Interviewer: The target is acyl-CoA dehydrogenase from Streptococcus: MFHEQLTEDVSHYTRNHLAGKAREYDNSQTFPEEFWQYLSKELRLFDYLITKDPQPRSFRTFLESIRIISKEFASLGSILLTQGIYAIWTLDQFGTNSQKEKYLDSLLSGEQLGGFAFSEEDIRLKKELPHTLALQTEAGWMLTGKKHMVSNANLADFLLVFARTKHLDGQEGTGIFIVNPHQEGVTVGQAIEKHGVKAMPIAPISFNNVQLEADSLLGNRFDAVDILAQVLVKMRLVISAQALGIAEGVFKKGLDYSKLKRGFGKRPIDVSVNQFKFSEIEMKLAACKAYYHEYISGSMIDDRCASMLKLLTTSTAQEVAEEVVRITGAYSFIADNDIERYVNDAKVTGLYGGSMDSLKRNIAQIWLED

The starting minibinder is: SRLTPDQAFRMADAMLNQLDDPDATDEELAELQAIYFGPANAKRIMDVARRTKGKSREERRQALMKLIMEILG

Backbone model:
Amino acid sequence: MFHEQLTEDVSHYTRNHLAGKAREYDNSQTFPEEFWQYLSKELRLFDYLITKDPQPRSFRTFLESIRIISKEFASLGSILLTQGIYAIWTLDQFGTNSQKEKYLDSLLSGEQLGGFAFSEEDIRLKKELPHTLALQTEAGWMLTGKKHMVSNANLADFLLVFARTKHLDGQEGTGIFIVNPHQEGVTVGQAIEKHGVKAMPIAPISFNNVQLEADSLLGNRFDAVDILAQVLVKMRLVISAQALGIAEGVFKKGLDYSKLKRGFGKRPIDVSVNQFKFSEIEMKLAACKAYYHEYISGSMIDDRCASMLKLLTTSTAQEVAEEVVRITGAYSFIADNDIERYVNDAKVTGLYGGSMDSLKRNIAQIWLED
Amino acid sequence: SRLTPDQAFRMADAMLNQLDDPDATDEELAELQAIYFGPANAKRIMDVARRTKGKSREERRQALMKLIMEILG
Repeated sequence: MFHEQLTEDVSHYTRNHLAGKAREYDNSQTFPEEFWQYLSKELRLFDYLITKDPQPRSFRTFLESIRIISKEFASLGSILLTQGIYAIWTLDQFGTNSQKEKYLDSLLSGEQLGGFAFSEEDIRLKKELPHTLALQTEAGWMLTGKKHMVSNANLADFLLVFARTKHLDGQEGTGIFIVNPHQEGVTVGQAIEKHGVKAMPIAPISFNNVQLEADSLLGNRFDAVDILAQVLVKMRLVISAQALGIAEGVFKKGLDYSKLKRGFGKRPIDVSVNQFKFSEIEMKLAACKAYYHEYISGSMIDDRCASMLKLLTTSTAQEVAEEVVRITGAYSFIADNDIERYVNDAKVTGLYGGSMDSLKRNIAQIWLED
Repeated sequence: SRLTPDQAFRMADAMLNQLDDPDATDEELAELQAIYFGPANAKRIMDVARRTKGKSREERRQALMKLIMEILG
């Protein structure tokens, strides 16, 4: 079910409160607390990621909200989608009833921020298990390892951690562990310097013999590779929504800028090459948007289709942003029109949710079978 | 107002990307520069672009940086 009223409220808030605000938060790398509280607590945006009897889950409503927000403020979109999919959806889908009772309400309200630590330096997850290790003990688990690039790391109060498991009976597997990142043995590193999505912190996290209770194991499951695979499909969809939003936002900014009469009599849009370039990128954007809407309206939510959508939307966002910079040229740096931020934000959407080659391999897999 | 060397570098790089657009004619490029910088400065920009054609990107960027500093510095 799609909730038009929520997306209308998100659109109204974005236009009236977010527009023009992203650059200051990105430049200072400051968490946008006011906007976060309104979207999470007043609008209850995250409630649409869960089923509340009698209200069914509306993943489409969440995707559209991320697209709308990301038109103006991609970093806020990234903080929201990390909370929504990595923390909330994952806990709701795979957590025990006890785990959900303990954590879900504070995540839904935005009172606690969450993240998911899974990637490691020098690990090819297709071929190798994570080096991060959870050793079973009589009291629960002991976690040791390092995660490389954790979204929301410096904001998180709730952390999911992907680890190899070694059990008391000698069995091995993979698990996802609920960790308080403020507890003894957990070290959150400095946020990395980056050029895009700057208001969302990304940092390494280290675990030095962290003591965890037995019920910290998400869903009591030891097949976390499968859980992670399902989470990453959802992340590809929400990142696709964000990338489309970035593309729509930079297109509008570029076009509005190009319609302004300059002190030398003409508008940049009056030159034929610019008319042709805007026509071509609008055509590509329209096709991208049509595929996105067809996908999110249907039941085609598998890894292959999600991979195609993510490739299309992120490549389109990068192409549109770069072409808008080319259209606006050197003068855009004098006018300070905030378009360069979009180029950098679009590049980030291409870097997470799966490498370009990994997504192409996913698409090709069906061709290689029989 | 004054440009930093870093601002001049970034502007020159963006200008070069626009001037090297395979889809644009020299007339269209000159018109765009005239819209932004005026017709006299557009002629100077297009002259530098023409004189530096075939040189390395660094050489071409340095020539445009010098001109940008003269126009805006």

Designer: All structures and binding effects here are computed, not measured.

Interviewer: The first mutant is M15Y/Q18F/D21I/E31R. Binder Met15 touches target Ala330, Gln18 hydrogen-bonds to the target backbone, and Asp21 and Glu31 form salt bridges with target Lys277 and Lys266.

Designer: Predicted affinity falls sharply, with no reliable placement of the binder. Losing several polar partnerships at once may explain it. The starting design remains the reference, our best so far.

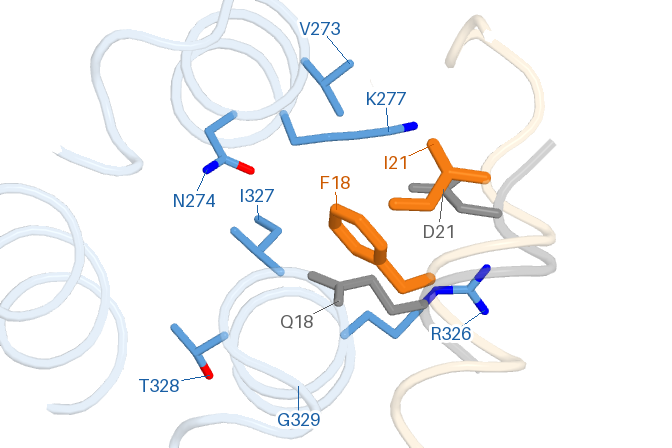
Q18F/D21I near target Lys277, Arg326 and Ile327, with old side chains gray, new ones orange and target residues blue. In every panel, a dashed line is a polar contact in that particular model; the text follows the consensus of the predictions, so the two can differ.

Interviewer: What about L32W/Y36Q, in helix 2? Leu32 meets target Val271 and Asn274; Tyr36 meets target Tyr257, Pro268 and Tyr331.

Designer: It ranks lower. Trp32 trades Val271 for target Ile327, while Gln36 hydrogen-bonds to Tyr257 and the target's Thr328 backbone. These may not repay the lost nonpolar contacts.

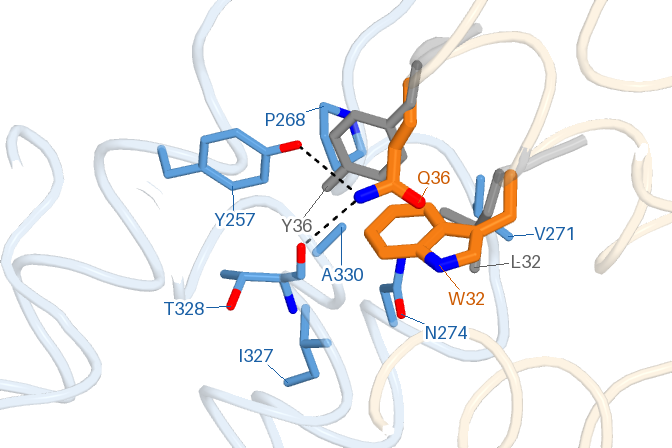
L32W/Y36Q near target Tyr257, Asn274, Ile327 and Thr328.

Interviewer: And N17M? Asn17, in helix 1, makes a backbone hydrogen bond to target Arg326.

Designer: Computed binding goes up, making this the reference. Met17 keeps that bond and lies against target Glu322, Val325 and Arg326. Its flexible, nonpolar chain probably covers surface that asparagine leaves exposed.

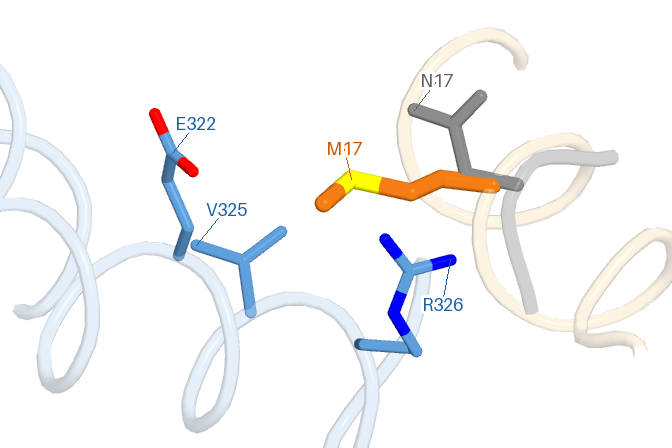
N17M beside target Glu322, Val325 and Arg326.

Interviewer: Next, R10V/M17L/E28G/A34S. Arg10 pairs with target Glu340, Met17 has those new contacts, Glu28 meets target Val271 and Val273, and Ala34 grazes target Phe264.

Designer: This ranks far lower, without a dependable bound structure. Removing a salt bridge and putting flexible glycine in a helix are both plausible costs.

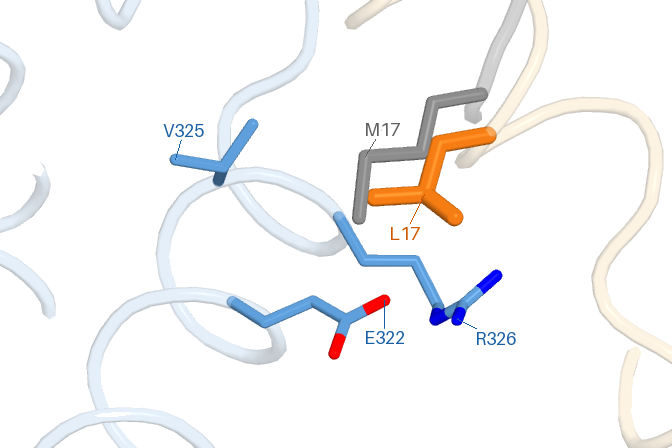
M17L beside target Glu322, Val325 and Arg326.

Interviewer: How does A14L/A34P fare? Ala14 sits against target Gly329 and Phe333, while Ala34 is peripheral.

Designer: The pair is predicted to weaken binding. Leu14 adds target Ala330, but binder Met17 loses target Glu322, and Pro34 makes no lasting contact. Leucine may crowd the interface, or proline may distort helix 2.

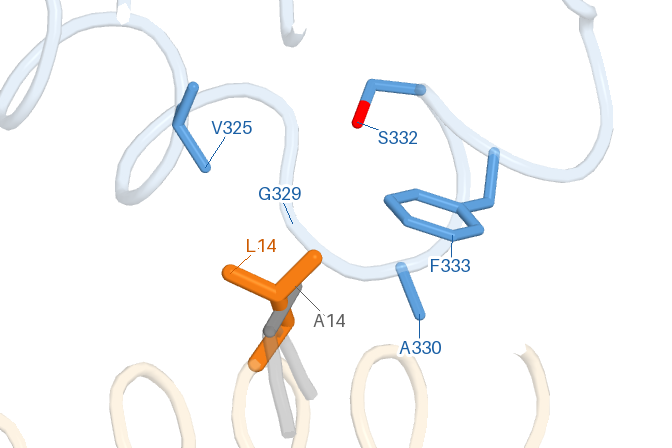
A14L beside target Gly329, Ala330 and Phe333.

Interviewer: Take M15Y alone, replacing the methionine against target Ala330.

Designer: Predicted affinity falls. Tyr15 still reaches Ala330, but binder Met17 loses its side-chain contact with target Arg326. The rigid ring may fit this spot less well.

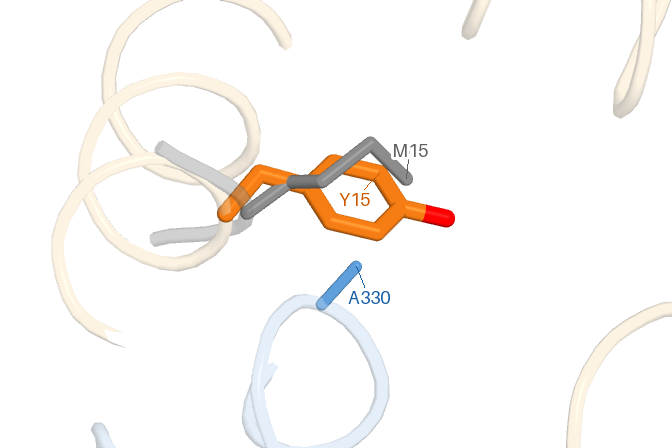
M15Y beside target Ala330.

Interviewer: D21R reverses a charge in the loop, where Asp21 pairs with target Lys277 and touches target Arg326.

Designer: Computed binding is about unchanged, so the reference stays. Arg21 hydrogen-bonds to target Asn274 and the Val273 backbone, while both it and binder Asp23 go without the Lys277 salt bridges. Gains and losses seem to cancel.

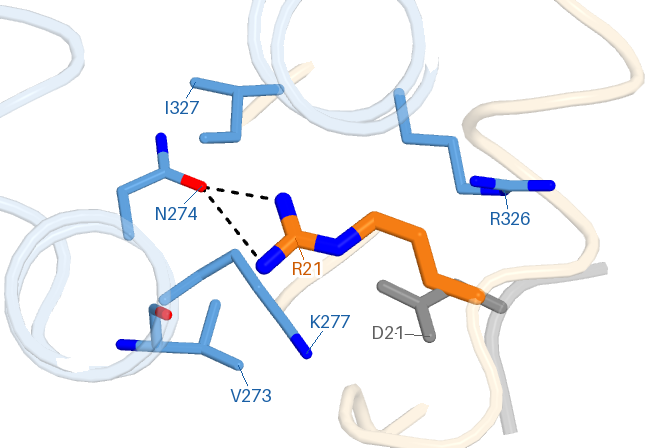
D21R near target Val273, Asn274, Lys277 and Arg326.

Interviewer: And A34S by itself, where alanine just brushes target Phe264?

Designer: It ranks about level and is not kept. Serine is equally marginal to the interface, which probably explains the indifference.

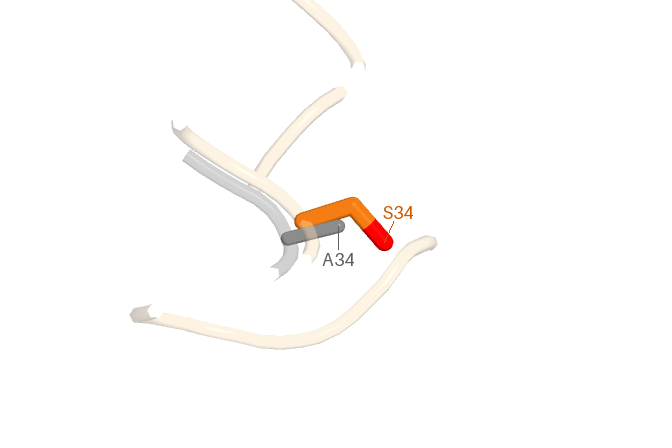
A34S, with no target residue close enough to draw.

Interviewer: Now M11L/D23S/L32A/I35L. On the target, Met11 touches Ala330 and Ile334, Asp23 pairs with Lys277, Leu32 meets Val271 and Asn274, and Ile35 nestles against Arg262, Lys266, Arg267 and Pro268.

Designer: Computed binding goes down steeply, and no trustworthy complex emerges. Shrinking or reshaping three nonpolar side chains may spoil the fit, though none is tested separately.

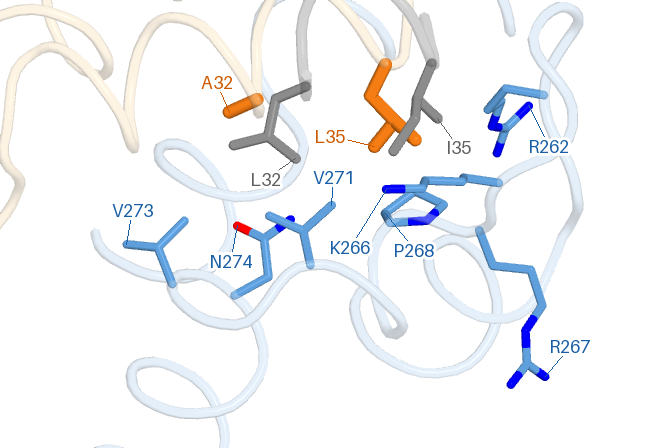
L32A/I35L near target Arg262, Lys266, Pro268 and Val271.

Interviewer: What does M15R do to methionine's contact with target Ala330?

Designer: Predicted affinity falls a long way. Arg15 only skims Ala330, and binder Ala14 and Gln18 lose target Gly329. A charged group probably suits this small nonpolar patch poorly.

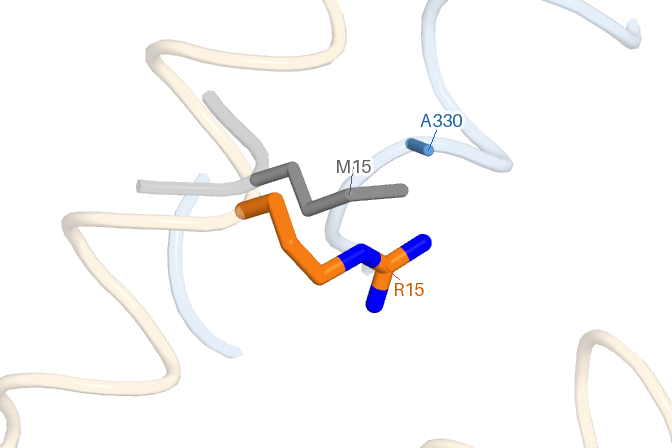
M15R beside target Ala330.

Interviewer: Consider D21R/Y36S. Asp21 pairs with target Lys277, and Tyr36 now rests against target Pro268, Thr328 and Tyr331.

Designer: It ranks higher and becomes the reference. Arg21 again bonds to target Val273 and Asn274, binder Asp23 shifts to Val273, and Ser36 touches only Tyr331. Since D21R alone is neutral, the gain seems to need Y36S, alone or in partnership. The contacts don't explain why.

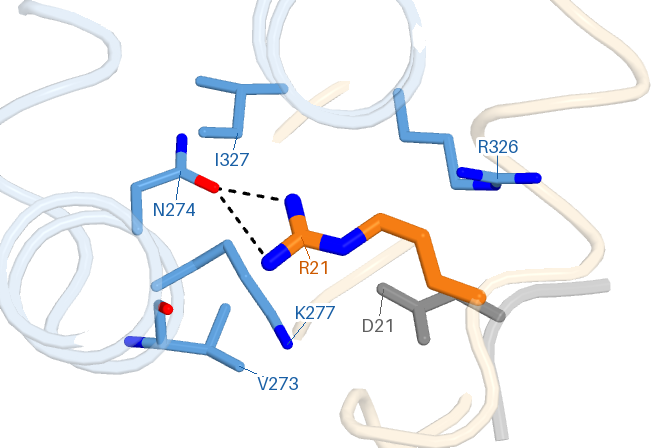
D21R near target Val273, Asn274 and Arg326.

Interviewer: Then R2K/A12G/F37W/G73N. Of the old residues, only Phe37 reaches the target, lightly touching Phe264, Ala330, Tyr331 and Ile334.

Designer: Predicted affinity rises, and all four substitutions enter the reference. Trp37 settles against target Ala330, Tyr331 and Ile334, while the others make no stable contact. The larger ring plausibly fills this hydrophobic patch better, but its contribution is not isolated.

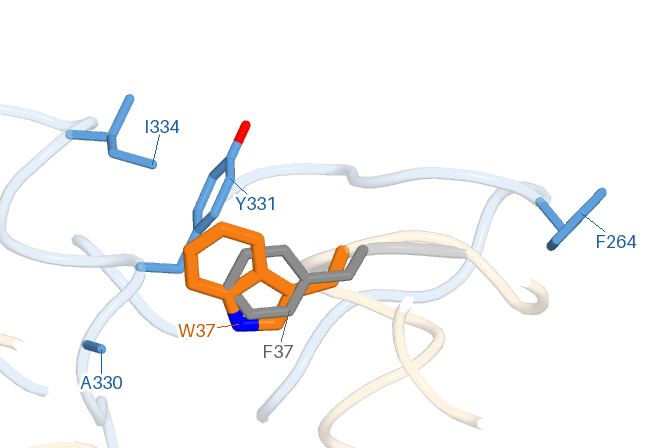
F37W near target Phe264, Ala330, Tyr331 and Ile334.

Interviewer: What of M11A/D23L/I35P/L72G? Met11 and Leu72 share target Ile334, Asp23 touches target Val273, and Ile35 lies along the target loop around Lys266.

Designer: That ranks much lower, with no credible binding arrangement. Two hydrophobic side chains are cut back and proline enters a helix, so both contact and fold could suffer.

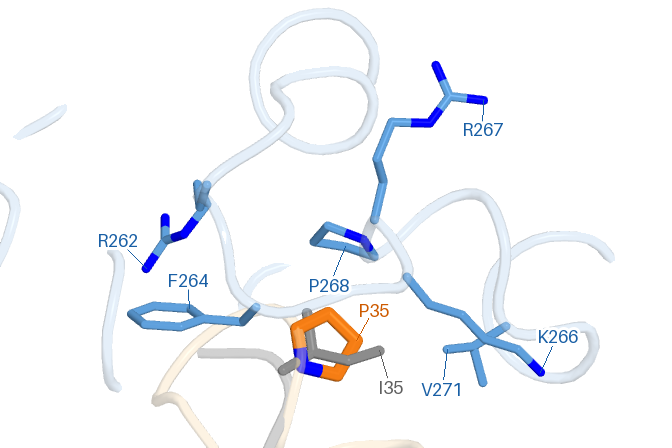
I35P near target Arg262, Lys266, Arg267 and Pro268.

Interviewer: Next is A14L/D23A/A24S/L32D. Ala14 faces target Phe333, Asp23 and Ala24 touch target Val273, and Leu32 meets target Val271 and Asn274.

Designer: The set is predicted to weaken binding greatly. Leu14 touches more of the target, but binder Met17 loses target Val325. Ala23 and Ser24 largely release Val273, and Asp32 hydrogen-bonds to Asn274 while abandoning Val271. Uncovering both valines may be costly.

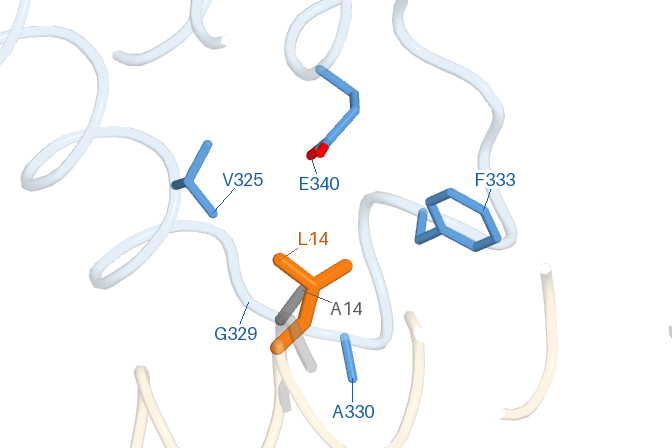
A14L beside target Val325, Gly329, Ala330 and Phe333.

Interviewer: And D23H/E28F/L32F/P39A? Asp23 and Glu28 touch target Val273, Leu32 covers target Val271, and Pro39, in helix 3, meets target Phe264.

Designer: Computed binding goes far down, leaving the binder's position uncertain. Three new rings may be too bulky here.

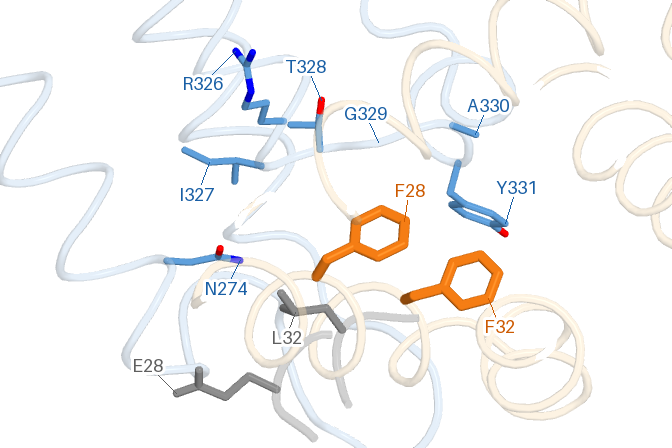
E28F/L32F laid onto the earlier design's pose, near target Asn274, Arg326 and Ile327.

Interviewer: How about M15N/D23E/A24S/L72F? Met15 touches target Ala330, Asp23 and Ala24 target Val273, and Leu72, in helix 4, target Ile334.

Designer: Predicted affinity falls heavily, with no convincing complex. Polar asparagine at 15 is one suspect, since other replacements there also fare poorly, but the causes cannot be separated.

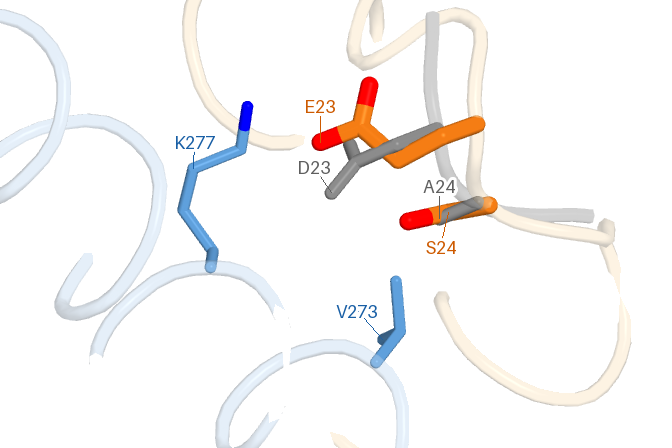
D23E/A24S near target Val273 and Lys277.

Interviewer: Which design comes out on top?

Designer: The one carrying R2K/A12G/N17M/D21R/Y36S/F37W/G73N. It ranks far higher than the start, with a confidently predicted interface: SKLTPDQAFRMGDAMLMQLDRPDATDEELAELQAISWGPANAKRIMDVARRTKGKSREERRQALMKLIMEILN

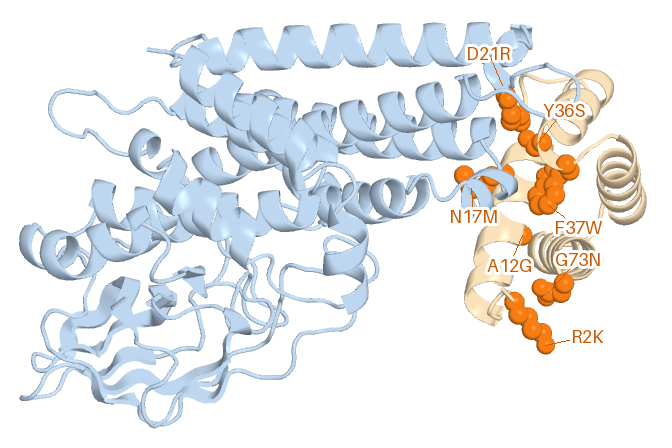
The final complex, with the target pale blue, the binder pale orange and side chains that differ from the start as orange spheres.

Interviewer: So what does this target want from a binder?

Designer: The predictions favor nonpolar cover for the target's Ala330, Tyr331, Phe333 and Ile334, supplied by binder Met11, Ala14, Met15, Trp37 and Leu72. The clearest single-substitution evidence supports methionine at 17, against target Val325, and at 15. On helix 2, the best design keeps aliphatic Leu32 and Ile35 against target Val271 and Pro268, with a small serine at 36.

Polar contacts complete it: binder Arg10 pairs with target Glu340, Glu31 with target Lys266, and Gln18 and Arg21 bond to the target backbone. Salt bridges to target Lys277 appear replaceable.

The predictions argue against tyrosine or arginine at binder position 15. More tentatively, since these changes come only in groups, they disfavor leucine at 14, replacing Leu32, proline within helix 2, and stripping several established contacts at once.